Client: Which surface of the target does this minibinder cover?

Consultant: It covers one side of a helix near the N-terminus, plus neighbouring strands and loops, on a DUF1801 domain-containing protein from Pseudomonadota. All structures and outcomes here are computed predictions, untested by experiment.

Client: The target sequence is: MAAKSIEHWLEDIRLLNEEGHSLAVALRALLQRQFQPLEEEIKYGGLLFASGPHFCGVFVYRQHVSLEFGHGAAIADALGLLEGSGKLRRHLKLRSLDDIASKQVAHYLALGLAAAQSAEGPP

The 64-residue starting binder is: MENMTEEEKKAYEEIEKMSRKELLEFLKEVMDKVDKIDSSESLDKPSGLYAIYYFATYVLLKKQ

A model of the two together, with the target as the first chain:
Amino acid sequence: MAAKSIEHWLEDIRLLNEEGHSLAVALRALLQRQFQPLEEEIKYGGLLFASGPHFCGVFVYRQHVSLEFGHGAAIADALGLLEGSGKLRRHLKLRSLDDIASKQVAHYLALGLAAAQSAEGPP
Amino acid sequence: MENMTEEEKKAYEEIEKMSRKELLEFLKEVMDKVDKIDSSESLDKPSGLYAIYYFATYVLLKKQ
């Protein structure tokens, strides 16, 4: 059921924004390779990911894809690439597949999970 | 008290009545407006345009 919902969401995203769809598919594949276990769900209009805690989400807009970190303010952002003015949330704006490497997405994904784990505390 | 305005209630009712084609066209407009607003606003307590966007995507998924 959840897998069908994600496939339906991706098809709808493709109809809304083909370039954003390509980014979302690529980000999903990266997340699936980088984290085990990985849980996925559609919520808030995006594809949310958990490995234990929820730690990031992929949101497709007209001109970019936003990779959101709910605990992004807790990330020690040495590279300075995170954007956002929220109390806790930060994001990376991605406009092409090249941005996945150039904005160090894999690095930020690992930091995002660590931040979410610290916020929840030890089980 | 209820936090939903009468305008929000009307918008939700209209969205629920839309066909998939109408929802896709509506979402294209909303996505353009959301794209121009910092998406780091609270997603777990959405209001205004983000709430409309999230609800419309939920309804679209339900009409599959």

Each candidate is compared with the parent, the best design so far. What does Ser40Asn do?

Consultant: It is predicted to be neutral. In the binder's loop, Ser40 hydrogen-bonds to the backbone of target Ser85, whereas asparagine only grazes target Arg89. Binder Ser39 also loses its bond to target Glu68, suggesting that neither bond is decisive. The parent stays.

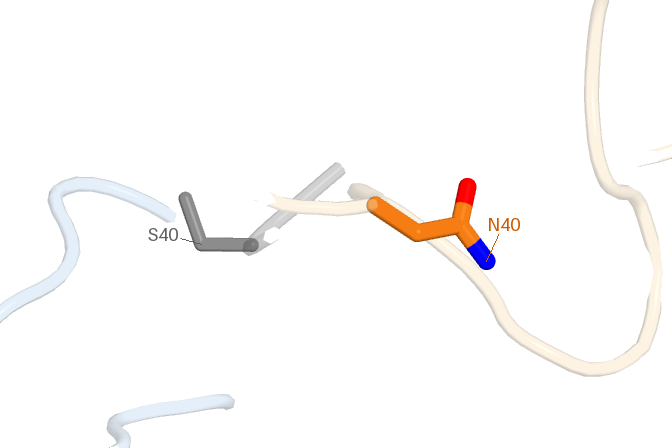
Ser40Asn, with the old side chain gray and the new orange; target residues, blue in other close-ups, are too distant to appear. The close-ups each come from a single predicted structure, whose polar contacts are dashed; only those that persist from model to model count as bonds in the text.

Client: What about Ser39Asp with Tyr53Asp?

Consultant: The pair is predicted to be deleterious. In the parent, Ser39 bonds to target Glu68, while Tyr53 on helix 3 bonds to the target's Val60 backbone and rests against its Tyr61. The candidate cannot be placed reliably. Repulsion from Glu68 or loss of the ring could be responsible.

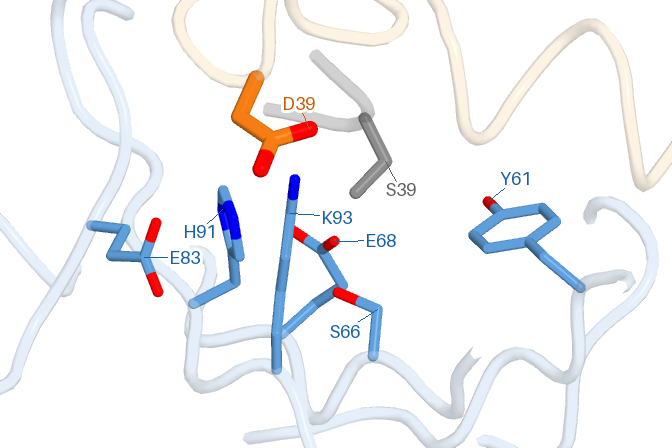
Ser39Asp overlaid on the parent's pose, with target residues including Tyr61, Ser66 and Glu68.

Client: And Leu27Asp, on helix 2?

Consultant: That is predicted to be deleterious. Leu27 lies against target Leu16, and with aspartate no dependable binding arrangement emerges. A charge probably suits this hydrophobic patch poorly.

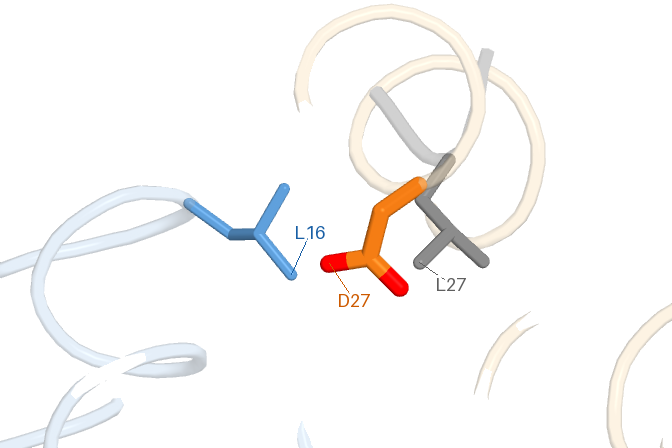
Leu27Asp overlaid on the parent's pose, beside target Leu16.

Client: How does Met31Ile fare?

Consultant: The prediction is deleterious. Met31 reaches from helix 2 to target Leu16, Val60, Tyr61 and Arg62, while the candidate's placement is uncertain. A shorter, branched side chain may not fill that space as flexible methionine does.

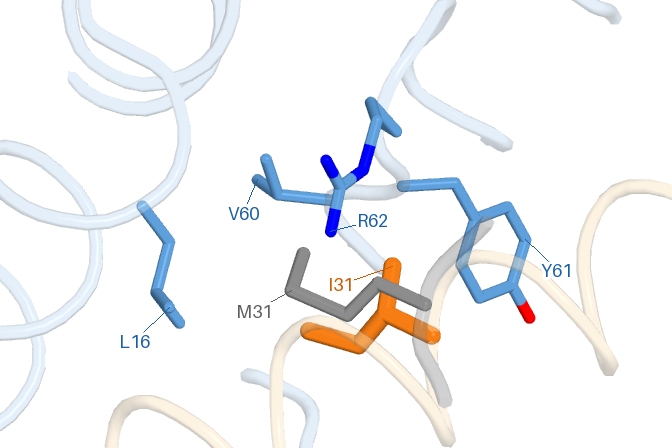
Met31Ile with target Leu16, Val60, Tyr61 and Arg62.

Client: What happens with Asp35Pro?

Consultant: It is predicted to be deleterious. Asp35 touches target Tyr61 and hydrogen-bonds to the target's His64 and Gln63 backbone. Proline gives no trustworthy complex, plausibly because it cannot make those bonds and strains helix 2.

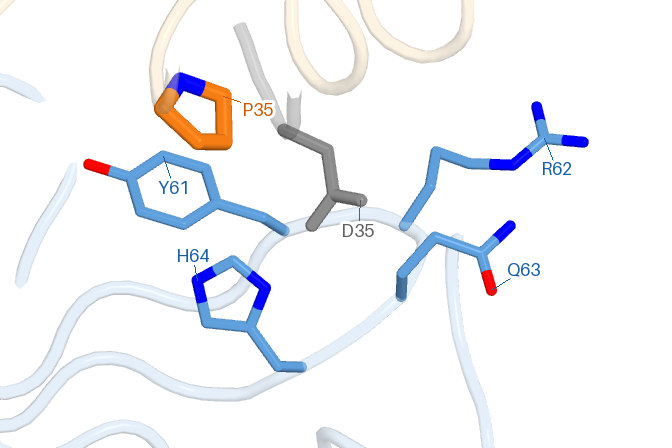
Asp35Pro with target Tyr61, Arg62, Gln63 and His64.

Client: And Gln64His, at the binder's C-terminus?

Consultant: This substitution is predicted to be beneficial and is carried forward. Glutamine touches target His8 and bonds to target Asp12. Histidine keeps both interactions, adds a bond to the His8 backbone, and lies against target Glu11 and Asp12, so its ring seems to cover this helix better. Elsewhere, binder Leu61 gains target His8 and Trp9, and binder Tyr50 bonds to the target's Tyr44 backbone, though binder Asp35, Ser39 and Thr57 give up contacts.

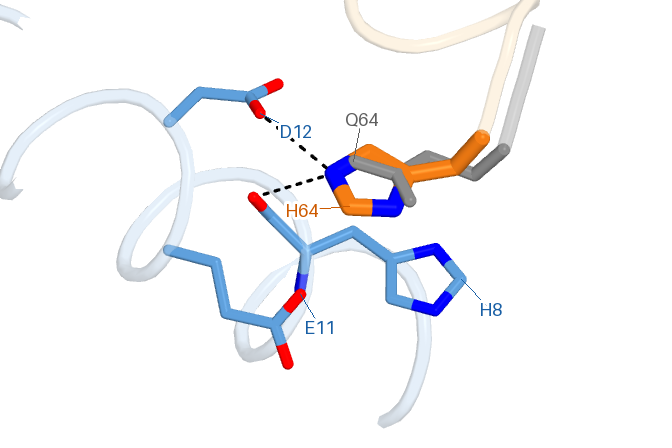
Gln64His with target His8, Glu11 and Asp12.

Client: What does Asp44Leu do in the binder's loop?

Consultant: The predicted effect is neutral, so aspartate stays. It touches target Tyr44, whereas leucine finds no lasting partner. Binder Tyr50 loses its new bond, perhaps offset by binder Lys28 and Asp35 engaging target Arg62.

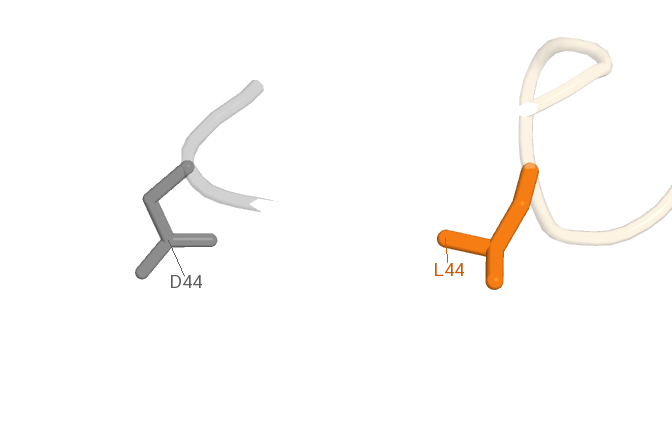
Asp44Leu with the parent overlaid on the new pose and no target residue near enough to draw.

Client: How about Leu27Tyr?

Consultant: It is predicted to be deleterious. Tyrosine still meets target Leu16, but binder Leu24 and Leu60 lose target Leu15 and Asp12, respectively, and Tyr50 loses its bond. Despite gains elsewhere, the larger ring may disturb the neighbouring fit.

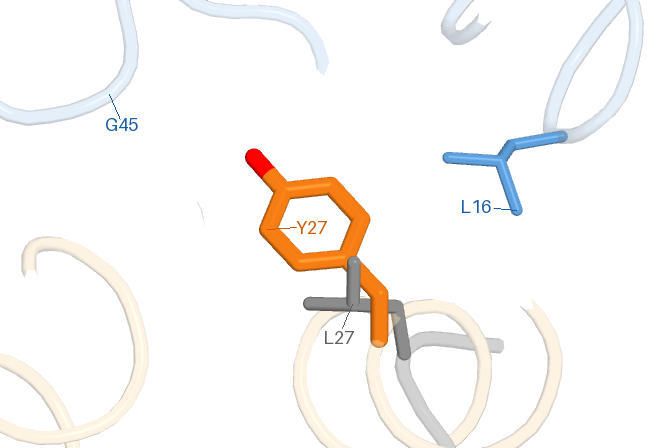
Leu27Tyr with target Leu16 and Gly45.

Client: And Tyr50Phe, on helix 3?

Consultant: Predicted to be beneficial, this candidate becomes the parent. Without its hydroxyl, the ring trades the bond to the target's Tyr44 backbone for contact with target Tyr61. Binder Asp35 gains bonds to the target's Arg62 and Gln63 backbones, while Met31 loses target Val60. Aromatic packing and a better-anchored Asp35 may both help.

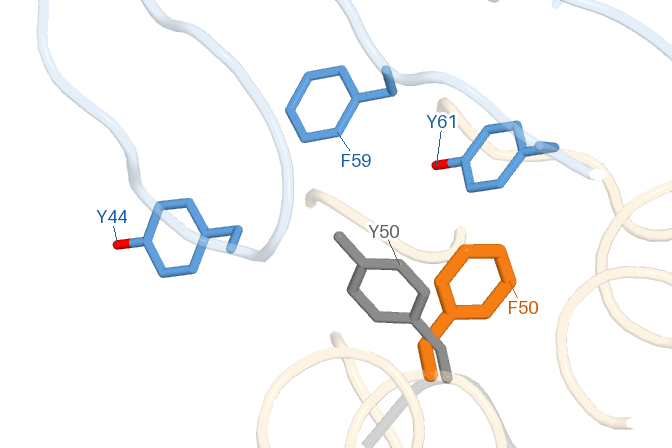
Tyr50Phe with target Tyr44, Phe59 and Tyr61.

Client: What about Leu61Phe, further along that helix?

Consultant: It is predicted to be strongly deleterious. Leucine nestles among target His8, Trp9 and Ile42, whereas phenylalanine reaches only target Ser5. Binder His64 also loses its bonds to target His8 and Asp12. The ring is probably too bulky and dislodges this end of the binder.

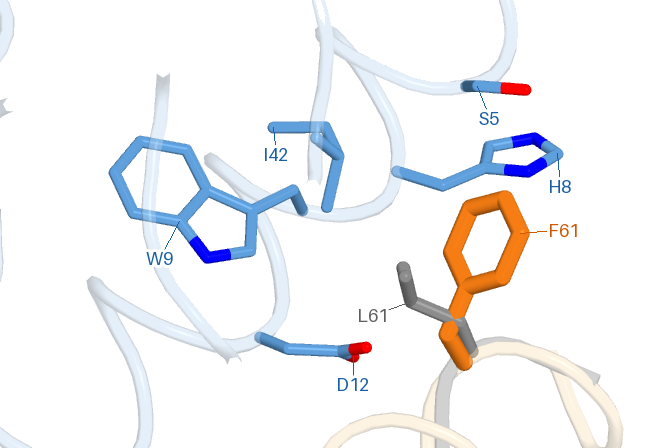
Leu61Phe with target Ser5, His8, Trp9, Asp12 and Ile42.

Client: What comes of Met31Arg?

Consultant: A strongly deleterious effect is predicted. Methionine sits among target Leu16, Tyr61 and Arg62, and arginine leaves the binder without a reliable placement. It would likely bury a positive charge next to Arg62.

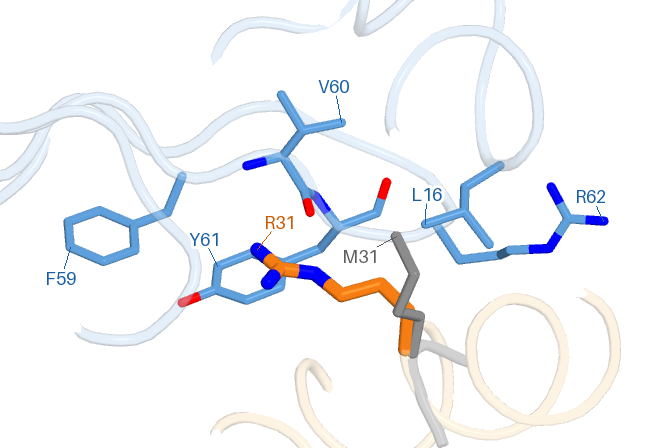
Met31Arg overlaid on the parent's pose, with target Leu16, Phe59, Val60, Tyr61 and Arg62.

Client: And Asp44Trp?

Consultant: This one is predicted to be deleterious. In the current parent, Asp44 forms a salt bridge with target Arg89 and bonds to the target's Lys87 backbone. Tryptophan makes no consistent contact, and binder Asp38 loses target Gly84 and Ser85. Leucine may be tolerated in the earlier parent because that salt bridge is absent there.

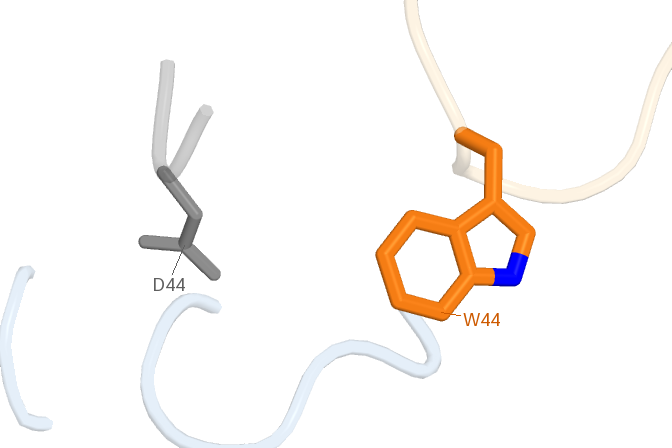
Asp44Trp with the parent overlaid on the new pose and no target residue near enough to draw.

Client: How does Met31Ile do alongside Ser39Thr?

Consultant: Together they are predicted to be deleterious. Ile31 keeps target Tyr61 and Arg62 but misses Leu16. Thr39 keeps target Tyr61 and Glu68 but lacks serine's bond to target Ser66. Binder Asp32 also loses its salt bridge to Arg62. Isoleucine is suspect, given its result alone, but threonine may contribute.

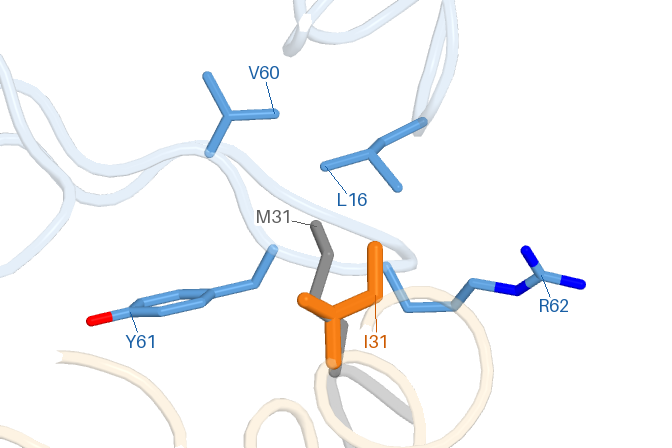
Met31Ile with target Leu16, Val60, Tyr61 and Arg62.

Client: What about Tyr54Phe, on helix 3?

Consultant: It is predicted to be neutral and is not kept. Either ring leans on target Tyr44, so the hydroxyl appears dispensable.

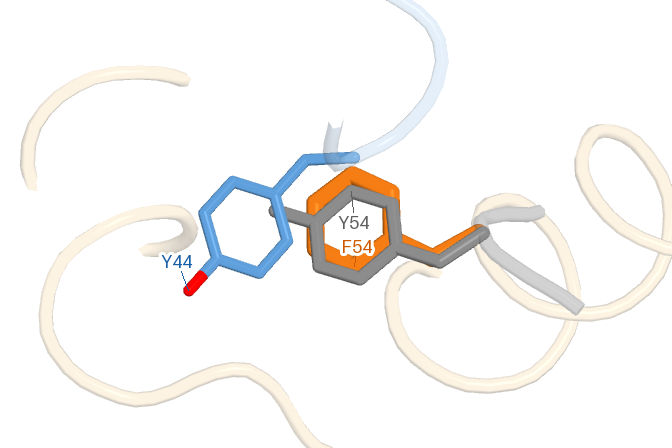
Tyr54Phe beside target Tyr44.

Client: And His64Gln in the binder?

Consultant: The reversal is predicted to be deleterious. Glutamine preserves the hydrogen bonds to target His8 and Asp12 but loses the packing against Glu11 and Asp12. That points to surface coverage as histidine's advantage.

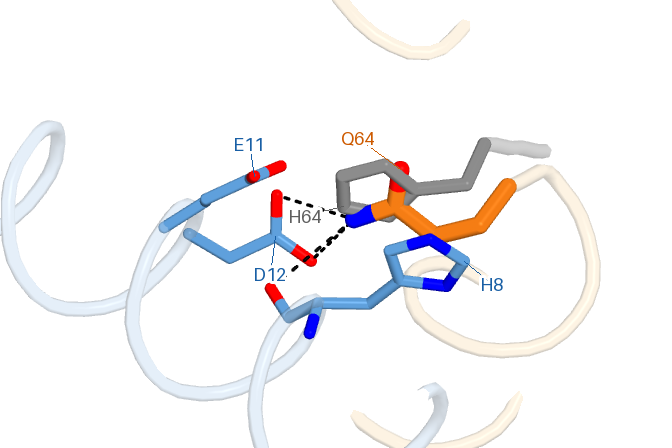
His64Gln with target His8, Glu11 and Asp12.

Client: What do Val34Leu and Tyr54Ala do together?

Consultant: They are predicted to be beneficial, and both enter the parent. Leu34 on helix 2 still touches target Tyr61, and Ala54 still touches target Tyr44. Binder Tyr53 gains a bond to the target's Gly45 backbone, and the binder's Ser40 backbone bonds to target Arg89, while Phe50 and Asp38 lose target Tyr61 and Gly84, respectively. Redistributing bulk may let the helices settle better, but neither substitution can be credited alone.

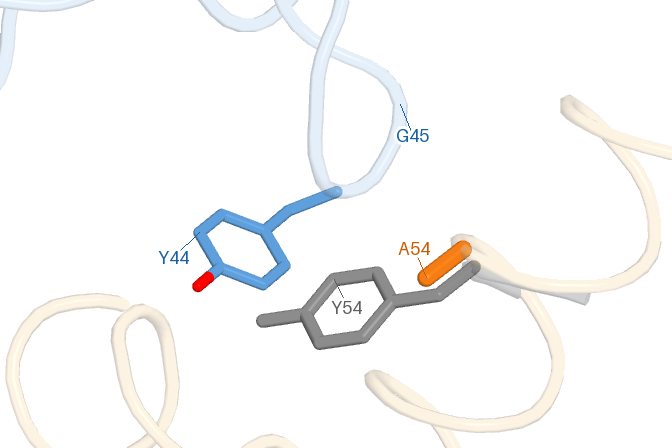
Tyr54Ala with target Tyr44 and Gly45.

Client: And Arg20Ala with Met31Leu?

Consultant: That combination is predicted to be strongly deleterious. In the parent, Arg20 on helix 2 forms a salt bridge with target Asp12, and Met31 spans target Leu16, Tyr61 and Arg62. The candidate has no credible docking, so contacts cannot separate the lost charge from the altered shape.

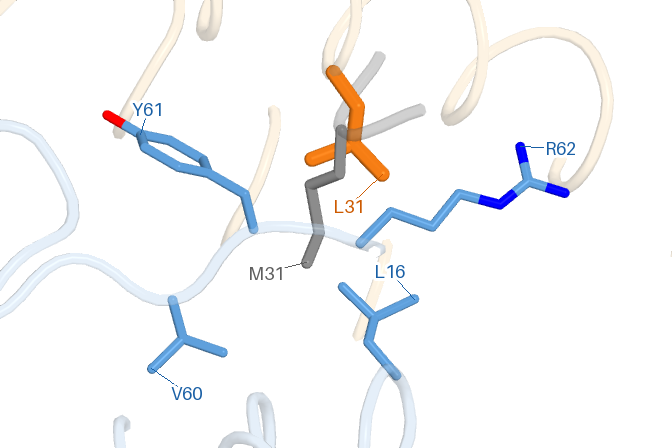
Met31Leu with target Leu16, Val60, Tyr61 and Arg62.

Client: Which design comes out best overall?

Consultant: The one carrying Val34Leu, Tyr50Phe, Tyr54Ala and Gln64His. It is predicted to be far better than the start, with a confidently modelled interface.

Its sequence is: MENMTEEEKKAYEEIEKMSRKELLEFLKEVMDKLDKIDSSESLDKPSGLFAIYAFATYVLLKKH

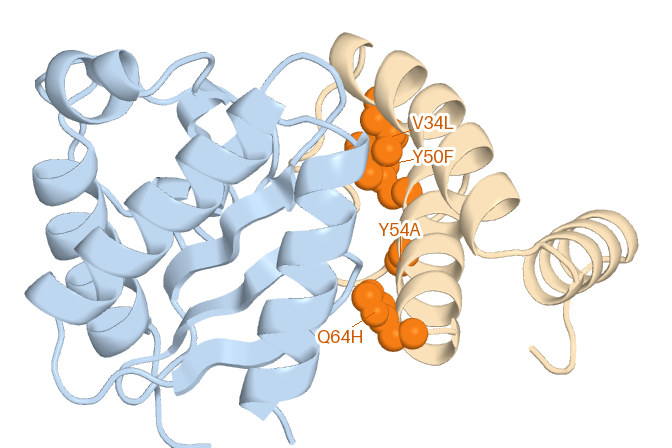
The final complex, with the target pale blue, the binder pale orange and the side chains that differ from the start as orange spheres.

Client: So what does this target want from a binder?

Consultant: On helix 2, the predictions favor hydrophobic side chains over target Leu15, Leu16 and Tyr61, supplied by Leu24, Leu27, Met31 and Leu34. Every candidate replacing Met31 fares worse. Polar contacts flank that patch, with binder Arg20 pairing with target Asp12, and binder Asp35 bonding to the target loop from Arg62 to His64.

Along helix 3 and its end, they favor Phe50, Tyr53 bonding to the target backbone, a leucine at 61 against target His8, Trp9 and Ile42, and a terminal histidine covering the target helix. Binder position 54 can be small, at least alongside Leu34.

They disfavor charge or extra bulk at binder position 27, isoleucine or arginine at 31, proline at 35, tryptophan at 44 and phenylalanine at 61.